# Mutations in a helical minibinder directed at the GTP-binding protein Era

The starting design is a 91-residue helical minibinder that lays its second helix against a helix and neighbouring loops of its target, the GTP-binding protein Era from Alphaproteobacteria. All structures here are predictions, and every binding outcome is deduced from them without measurement.

Target sequence: MAKPSLKSELWIKAQVRLCILQCRGAYIVVRGDPDAGAILVKLNKLDGTAQVLSQVFGIDGQRSWMISTGENPVAELDADLYISRQANRDPDIWVLEIEDPKGDYQLDAAPL

Starting design: SVEERSRELYEKLEELRDQMQRMYNEAEENDEDGSDPELKEALEDAYEEAFIYVILAQQLEAQGKWADEATQEQIEKAVEEAEAFVERHEQ

A model of the two together, with the target as the first chain:
Amino acid sequence: MAKPSLKSELWIKAQVRLCILQCRGAYIVVRGDPDAGAILVKLNKLDGTAQVLSQVFGIDGQRSWMISTGENPVAELDADLYISRQANRDPDIWVLEIEDPKGDYQLDAAPL
Amino acid sequence: SVEERSRELYEKLEELRDQMQRMYNEAEENDEDGSDPELKEALEDAYEEAFIYVILAQQLEAQGKWADEATQEQIEKAVEEAEAFVERHEQ
């Protein structure tokens, strides 16, 4: 009966734990609602560019990801502006930044 | 093998998570006056820690990855701690 995927905070903590084990930087930039806060993931390429992925749910209720900043990485300033707009509109949102210079960090589902 | 060891650890974590969830539910039912806050807190901590590792393991498996030796040691430590906790409190 456990509901591990229902708590946003636990999912975030698991990503941070995985990143530590992979010797990868991860930072909780904005803390949201621990139970149900929506999640944004910033993949920082460490070359002045980043991508932002937004949590979405499919018809089967499975978490998935949409690349909200578009197919290619954008200037990090533009990614941060997008994030700021979303955080201003939704005070419950989580923002997790992951250092991904090789572009190989995989979330729990491939982006749409 | 590393793959076999990883599979064993992942399955054990899921069993322990389910067991700790049942223990937490029983503790809530039996705590009519809130008389044992230390047990409930310990269960909540153990429950959340086990879930974090279950989520981590599921993500690694979905990526087609197995835990390397250092990661297996961390998971083994978490499993041992969860097993010790369950043994102390399940009777």

On the binder's second helix, Phe51, Ile52, Ile55, Leu56 and Leu60 cover a nonpolar strip formed by target Leu10, Trp11, Ala14 and Leu18. Binder Glu48 and Glu49 form salt bridges with target Lys7 and Arg17, respectively. Further along, binder Gln59 and Gln63 meet the target loop around Gln106, while Thr71 and Gln74 of the third helix rest against target Leu21. Each round mutates the best design so far and is judged against it.

## Round 1: F51L and L56S

Together, F51L and L56S are predicted to diminish binding. Binder Phe51 originally lies against target Leu10, and Leu56 against target Arg17 and Leu18, but the variant cannot be placed reliably. Shrinking both side chains probably removes useful nonpolar surface, although their effects cannot be separated here. Neither mutation is kept.

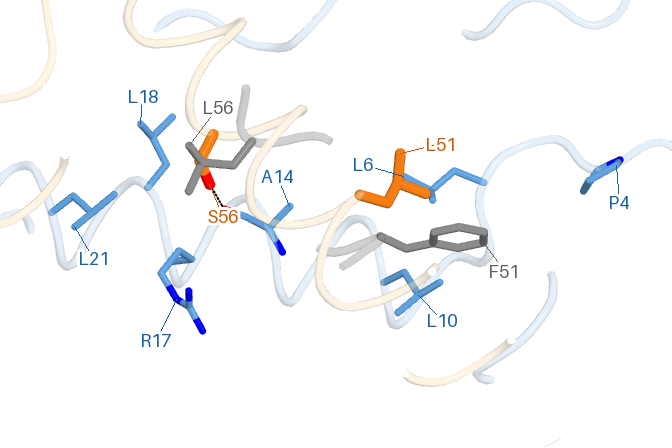
F51L and L56S near target Leu10, Arg17 and Leu18, with old side chains in gray, new ones in orange and target residues in blue. Each close-up shows one of several predicted models, with close polar atoms joined by dashes; only those that persist from model to model count as bonds in the text.

## Round 2: R17V and I55W

With R17V and I55W, predicted affinity is much lower, and both are discarded. The binder's own Arg17, on its first helix, makes no consistent target contact, whereas Ile55 fits against target Leu10, Trp11 and Ala14. Tryptophan may be too bulky for that space, but the paired mutation and an uncertain binding arrangement leave this unconfirmed.

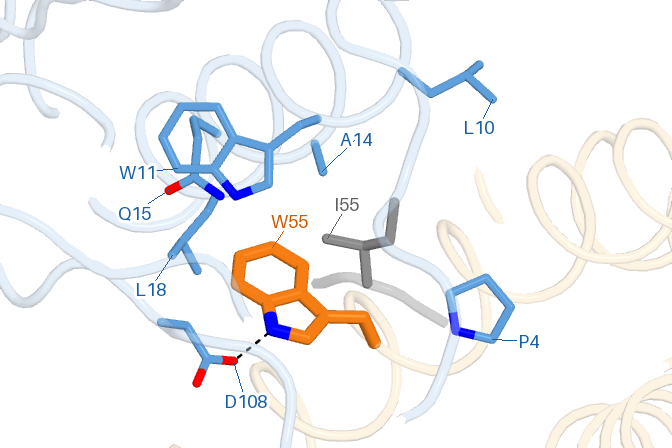
I55W among target Leu10, Trp11, Ala14 and Asp108.

## Round 3: E48I and E49G

The modelled interaction gets far weaker with E48I and E49G. These mutations remove the acidic groups that pair with target Lys7 and Arg17, and no dependable placement emerges. Lost charge pairing could contribute, as could the tendency of glycine to destabilize a helix. The starting design remains in place.

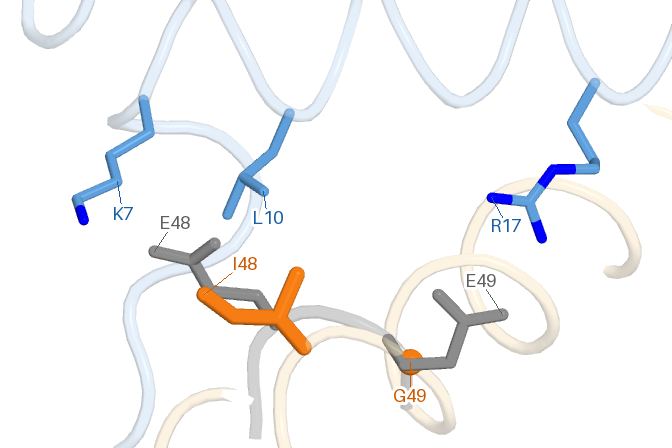
E48I and E49G near target Lys7, Leu10 and Arg17, with the variant superimposed on the earlier design's pose.

## Round 4: Y53L

Y53L leaves predicted binding essentially unchanged and is not adopted. Binder Tyr53 leans on target Arg17, which leucine only grazes, and binder Leu56 also loses its contact with that arginine. This packing therefore seems to contribute little.

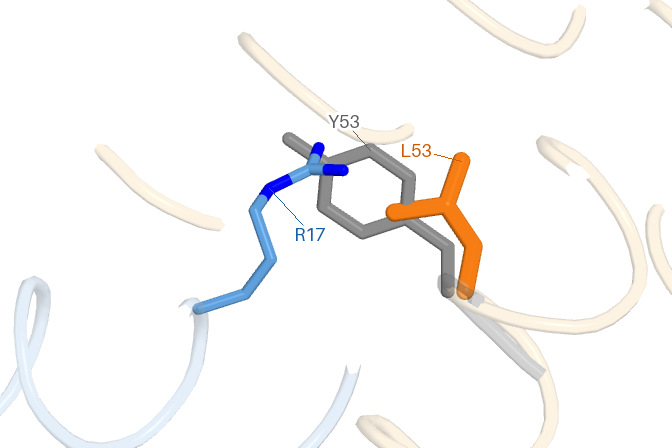
Y53L beside target Arg17.

## Round 5: L56M

L56M is predicted to boost binding. In the middle of the binder's interface, methionine keeps leucine's contacts with target Arg17 and Leu18 and also reaches Ala14. A likely explanation is that it covers the nonpolar strip more fully while remaining hydrophobic. This variant becomes the best design so far.

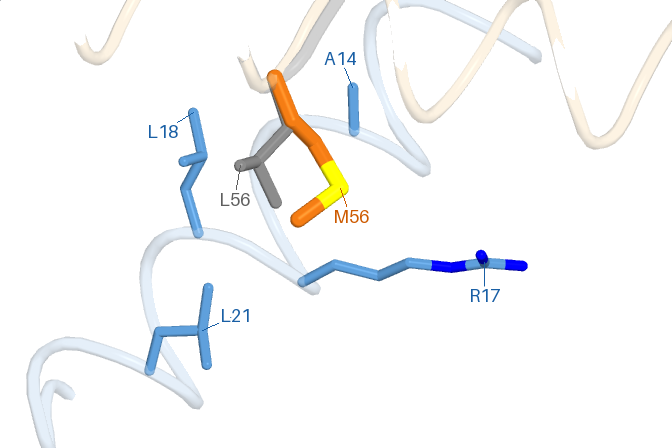
L56M with target Ala14, Arg17, Leu18 and Leu21.

## Round 6: M56R

Predicted binding is sharply reduced by M56R. The variant has no trustworthy position on the target, so the explanation rests on methionine's surroundings. Arginine would bring a positive charge against nonpolar target Ala14 and Leu18 and close to the positive Arg17, both probably unfavorable. Met56 stays.

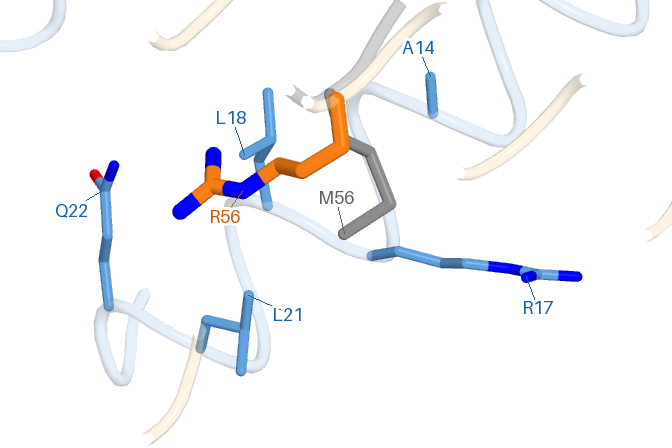
M56R near target Ala14, Arg17 and Leu18, with the variant overlaid on the earlier design's pose.

## Round 7: E44K and Q59T

Predicted affinity is higher with E44K and Q59T, and both are carried forward. Binder Thr59 preserves glutamine's hydrogen bond to target Gln15 and its packing with Leu18 and Asp108, but gives up contacts with Tyr105, Gln106 and Leu107. Meanwhile, binder Ala62 comes against target Asp108, and binder Gln63 gains a hydrogen bond to target Tyr105. The shorter side chain may let the helix settle against this loop.

Binder Lys44 sits near the like charge of target Lys7, which Glu44 only brushed. That looks unhelpful, but neither mutation is tested alone, so the gain belongs to the pair.

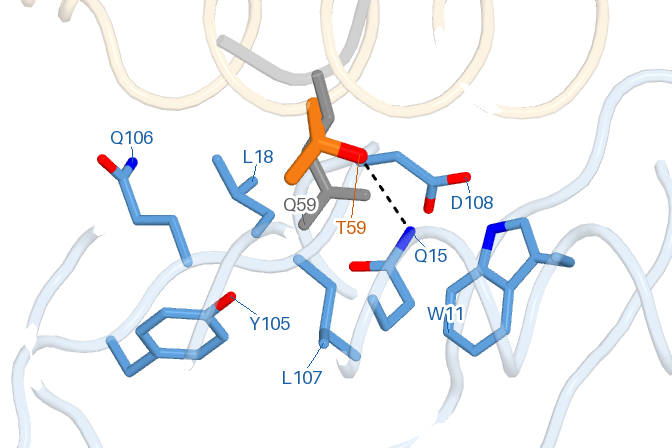
Q59T with target Gln15, Leu18 and the loop from Tyr105 to Asp108.

## Round 8: N25Q

N25Q makes no appreciable difference to predicted binding. Neither asparagine nor the longer glutamine holds a lasting target contact from this site on the binder's first helix, which is consistent with the result. Asn25 is retained.

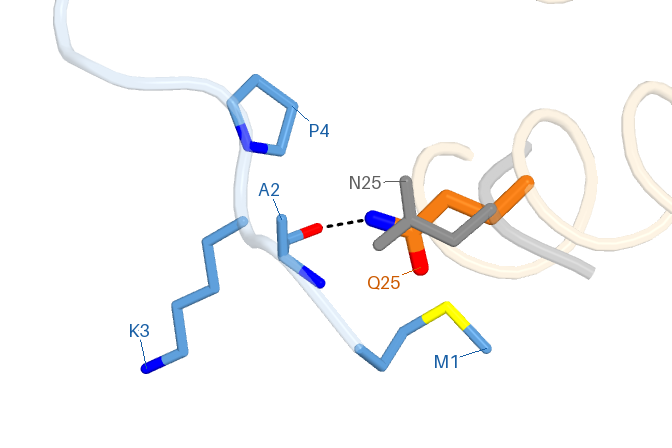
N25Q near target Met1, Ala2, Lys3 and Pro4.

## Round 9: E49Q and I52W

The combination of E49Q and I52W is predicted to diminish binding greatly and is dropped. Binder Gln49 loses the salt bridge to target Arg17, while Trp52 touches the same target residues as isoleucine: Leu10, Lys13, Ala14 and Arg17. Elsewhere, binder Glu48 loses its salt bridge to target Lys7, and binder Gln74 leaves target Leu21. Losses at both ends suggest that the large ring shifts the binder, although this round cannot separate bulk from lost charge.

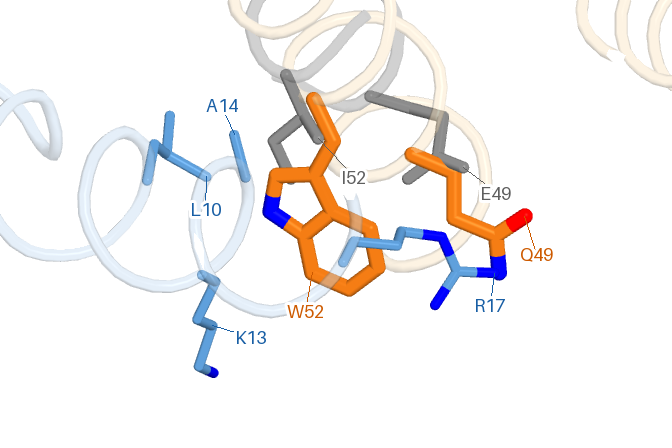
E49Q and I52W with target Leu10, Lys13, Ala14 and Arg17.

## Round 10: Q21I and K44Y

With Q21I and K44Y, the modelled interaction gets weaker. Binder Ile21 loses glutamine's glancing contact with target Pro4, and binder Tyr44 only skims target Lys7. The hydrogen bond from binder Gln63 to target Tyr105 also disappears. Removing the like charge beside Lys7 thus brings no net benefit in this pair, and neither mutation is kept.

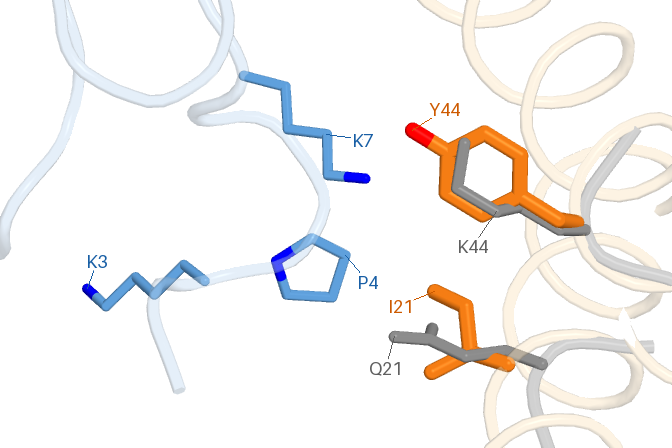
Q21I and K44Y near target Lys3, Pro4 and Lys7.

## Round 11: I55Y

I55Y lowers predicted affinity by a wide margin. Tyrosine forms hydrogen bonds to target Trp11 and Asp108, but loses isoleucine's packing against Leu10. Binder Phe51 also leaves that leucine, Glu48 loses its salt bridge to target Lys7, and Thr59 loses its hydrogen bond to target Gln15. The ring apparently gains its own contacts at the expense of the surrounding fit, so Ile55 remains.

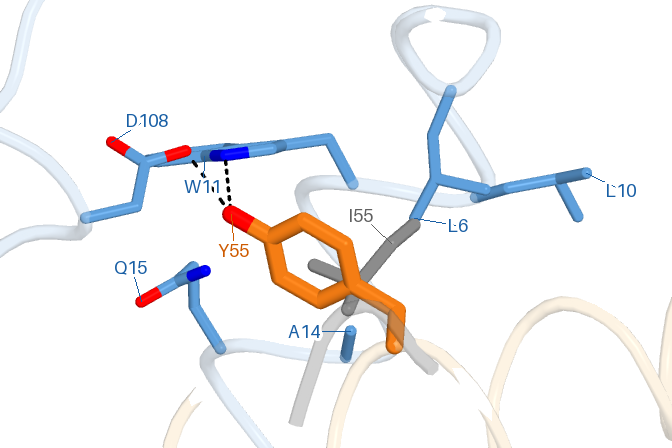
I55Y among target Leu10, Trp11, Ala14 and Asp108.

## Round 12: I75L and E80Q

Predicted binding is greatly improved by I75L and E80Q, and both enter the best design so far. These positions on the binder's third helix have no persistent target contact before or after, and binder Gln63 even loses its hydrogen bond to target Tyr105. The contacts do not explain the gain. An effect on the binder's own packing or charge is possible, but speculative.

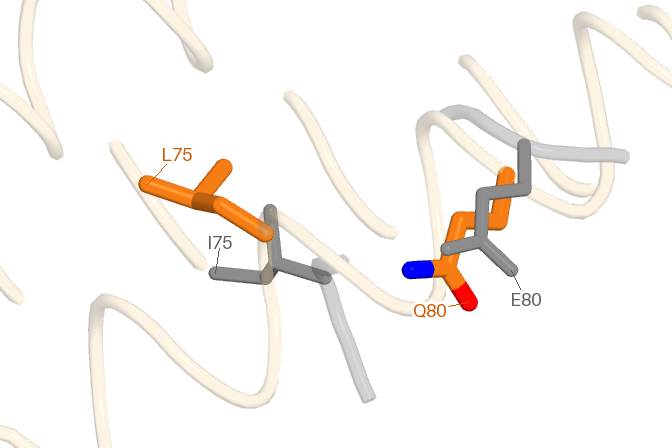
I75L and E80Q, with no target residue near enough to be drawn.

## Round 13: F51S and I52E

After F51S and I52E, predicted affinity is about the same. Binder Ser51 gives up most of phenylalanine's contact with target Leu6 and Leu10. Binder Glu52 leaves target Leu10 and Ala14, stays against Lys13 and forms a salt bridge with Arg17. Binder Tyr53 also gains packing and a hydrogen bond with that arginine, while Met56 parts from target Ala14. New polar interactions may offset the lost nonpolar ones. The pair is not adopted.

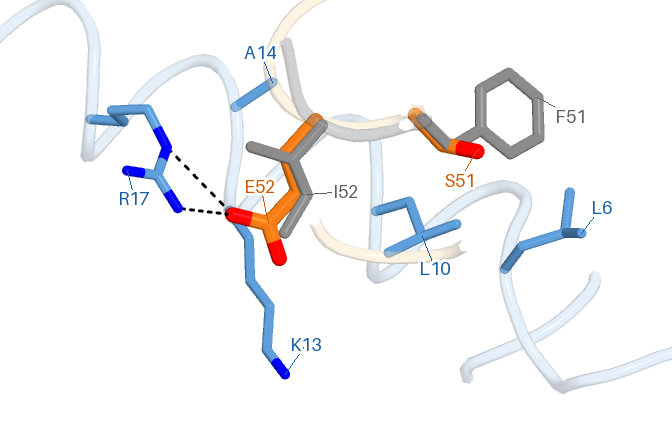
F51S and I52E with target Leu6, Leu10, Lys13, Ala14 and Arg17.

## Round 14: E28L

The modelled interaction holds steady with E28L, which is not carried forward. Neither side chain engages the target consistently from this site on the binder's first helix. Binder Gln74 loses contact with target Leu21 at no evident cost.

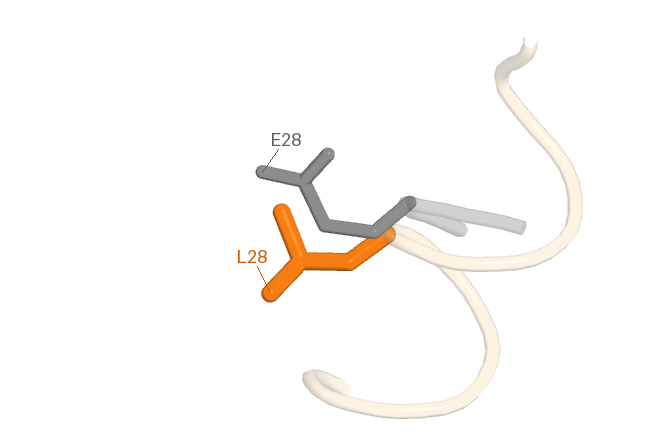
E28L, with no target residue within drawing range.

## Round 15: Y53T and K65T

Y53T and K65T reduce predicted binding, and both are set aside. Binder Tyr53 lightly touches target Arg17, and Lys65, in a binder loop, does the same with target Gln22. Neither threonine maintains a contact, and binder Gln74 again leaves target Leu21. These marginal losses explain little. Threonine's modest preference for helices, or an altered loop, might contribute.

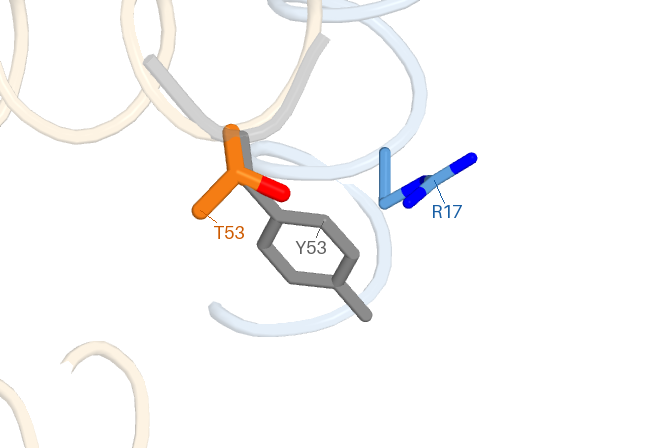
Y53T beside target Arg17.

## Round 16: Y53K and M56I

Predicted binding is effectively unchanged by Y53K and M56I. Binder Lys53 grazes target Arg17 as tyrosine does, and Ile56 matches methionine's contacts with target Ala14, Arg17 and Leu18. Binder Phe51 trades target Leu6 for Lys7, Thr59 gains target Leu107, and Gln74 loses target Leu21. Nonpolar coverage from position 56 seems to matter more than methionine itself. The best design so far stands.

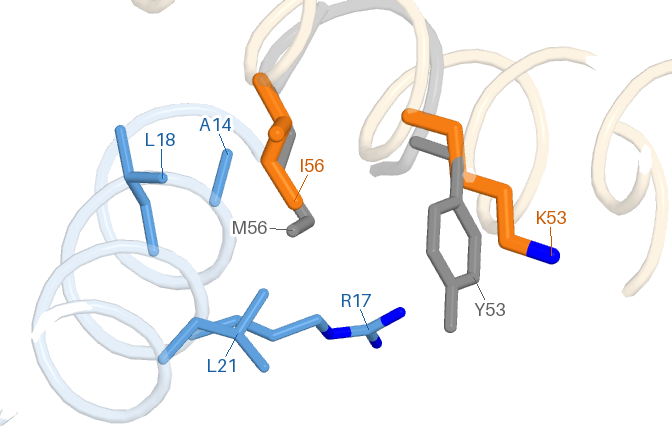
Y53K and M56I with target Ala14, Arg17, Leu18 and Leu21.

## Round 17: E49Q

On its own, E49Q leaves predicted affinity much as it is and is not kept. A hydrogen bond replaces the salt bridge to target Arg17. Binder Lys44 gains contact with target Lys3, while Phe51 and Gln74 lose target Leu6 and Leu21, respectively. The charge at position 49 appears dispensable here, which points to I52W as the likelier problem in round 9, although the parent designs differ.

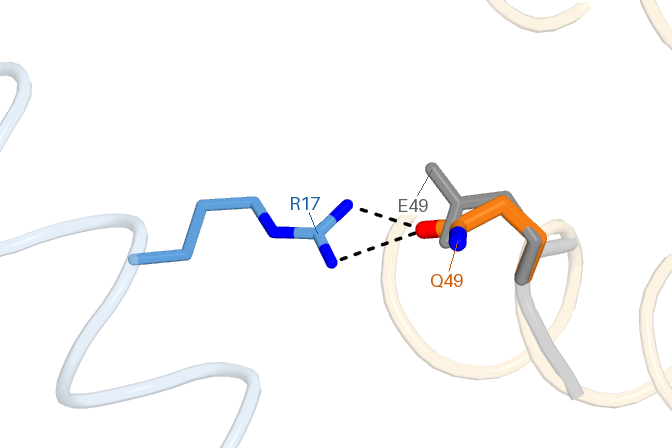
E49Q beside target Arg17.

## The final design: E44K, L56M, Q59T, I75L and E80Q

The best design overall comes from round 12 and carries E44K, L56M, Q59T, I75L and E80Q. Its predicted binding is far stronger than that of the starting design, and its interface is modelled with confidence.

Final design: SVEERSRELYEKLEELRDQMQRMYNEAEENDEDGSDPELKEALKDAYEEAFIYVIMAQTLEAQGKWADEATQEQLEKAVQEAEAFVERHEQ

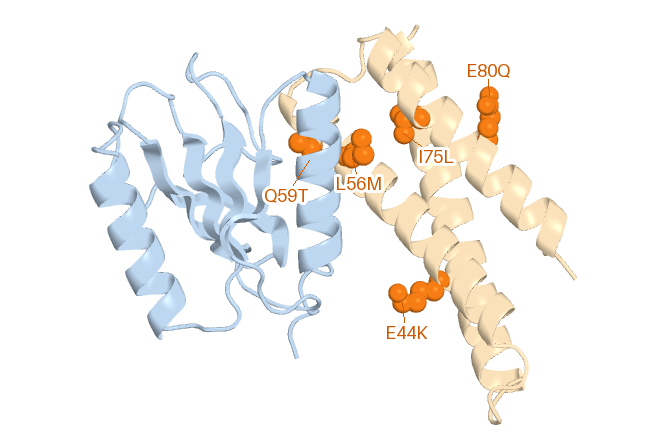
The final complex, with the target in pale blue, the binder in pale orange and the side chains that differ from the start as orange spheres.

## What the predictions favor against Era

The predictions favor a binder helix that presents medium-sized nonpolar side chains to target Leu10, Trp11, Ala14 and Leu18. Binder positions 55 and 56 show the clearest preferences: isoleucine at 55, and at 56 a hydrophobic residue that spans target Ala14, Arg17 and Leu18, as methionine and isoleucine do. Binder Phe51, Ile52 and Leu60 extend this surface, although serine at 51 and glutamate at 52 are tolerated together.

Polar groups suit the margins. Glutamate or glutamine at binder position 49 can engage target Arg17. Binder Thr59, favored in combination with Lys44, hydrogen-bonds to target Gln15, while Ala62 lies against target Asp108 and Gln63 bonds to target Gln22 and the Gln106 backbone. The contact between binder Gln74 and target Leu21 appears optional. Away from the interface, binder Leu75 and Gln80 are strongly favored as a pair, for reasons that remain unclear.

The predictions argue against large aromatic residues at binder position 55 and probably tryptophan at 52, against arginine and probably serine at 56, and against replacing Glu48 and Glu49 together with isoleucine and glycine. They favor preserving the fit of the whole helix over adding hydrogen bonds that disturb it.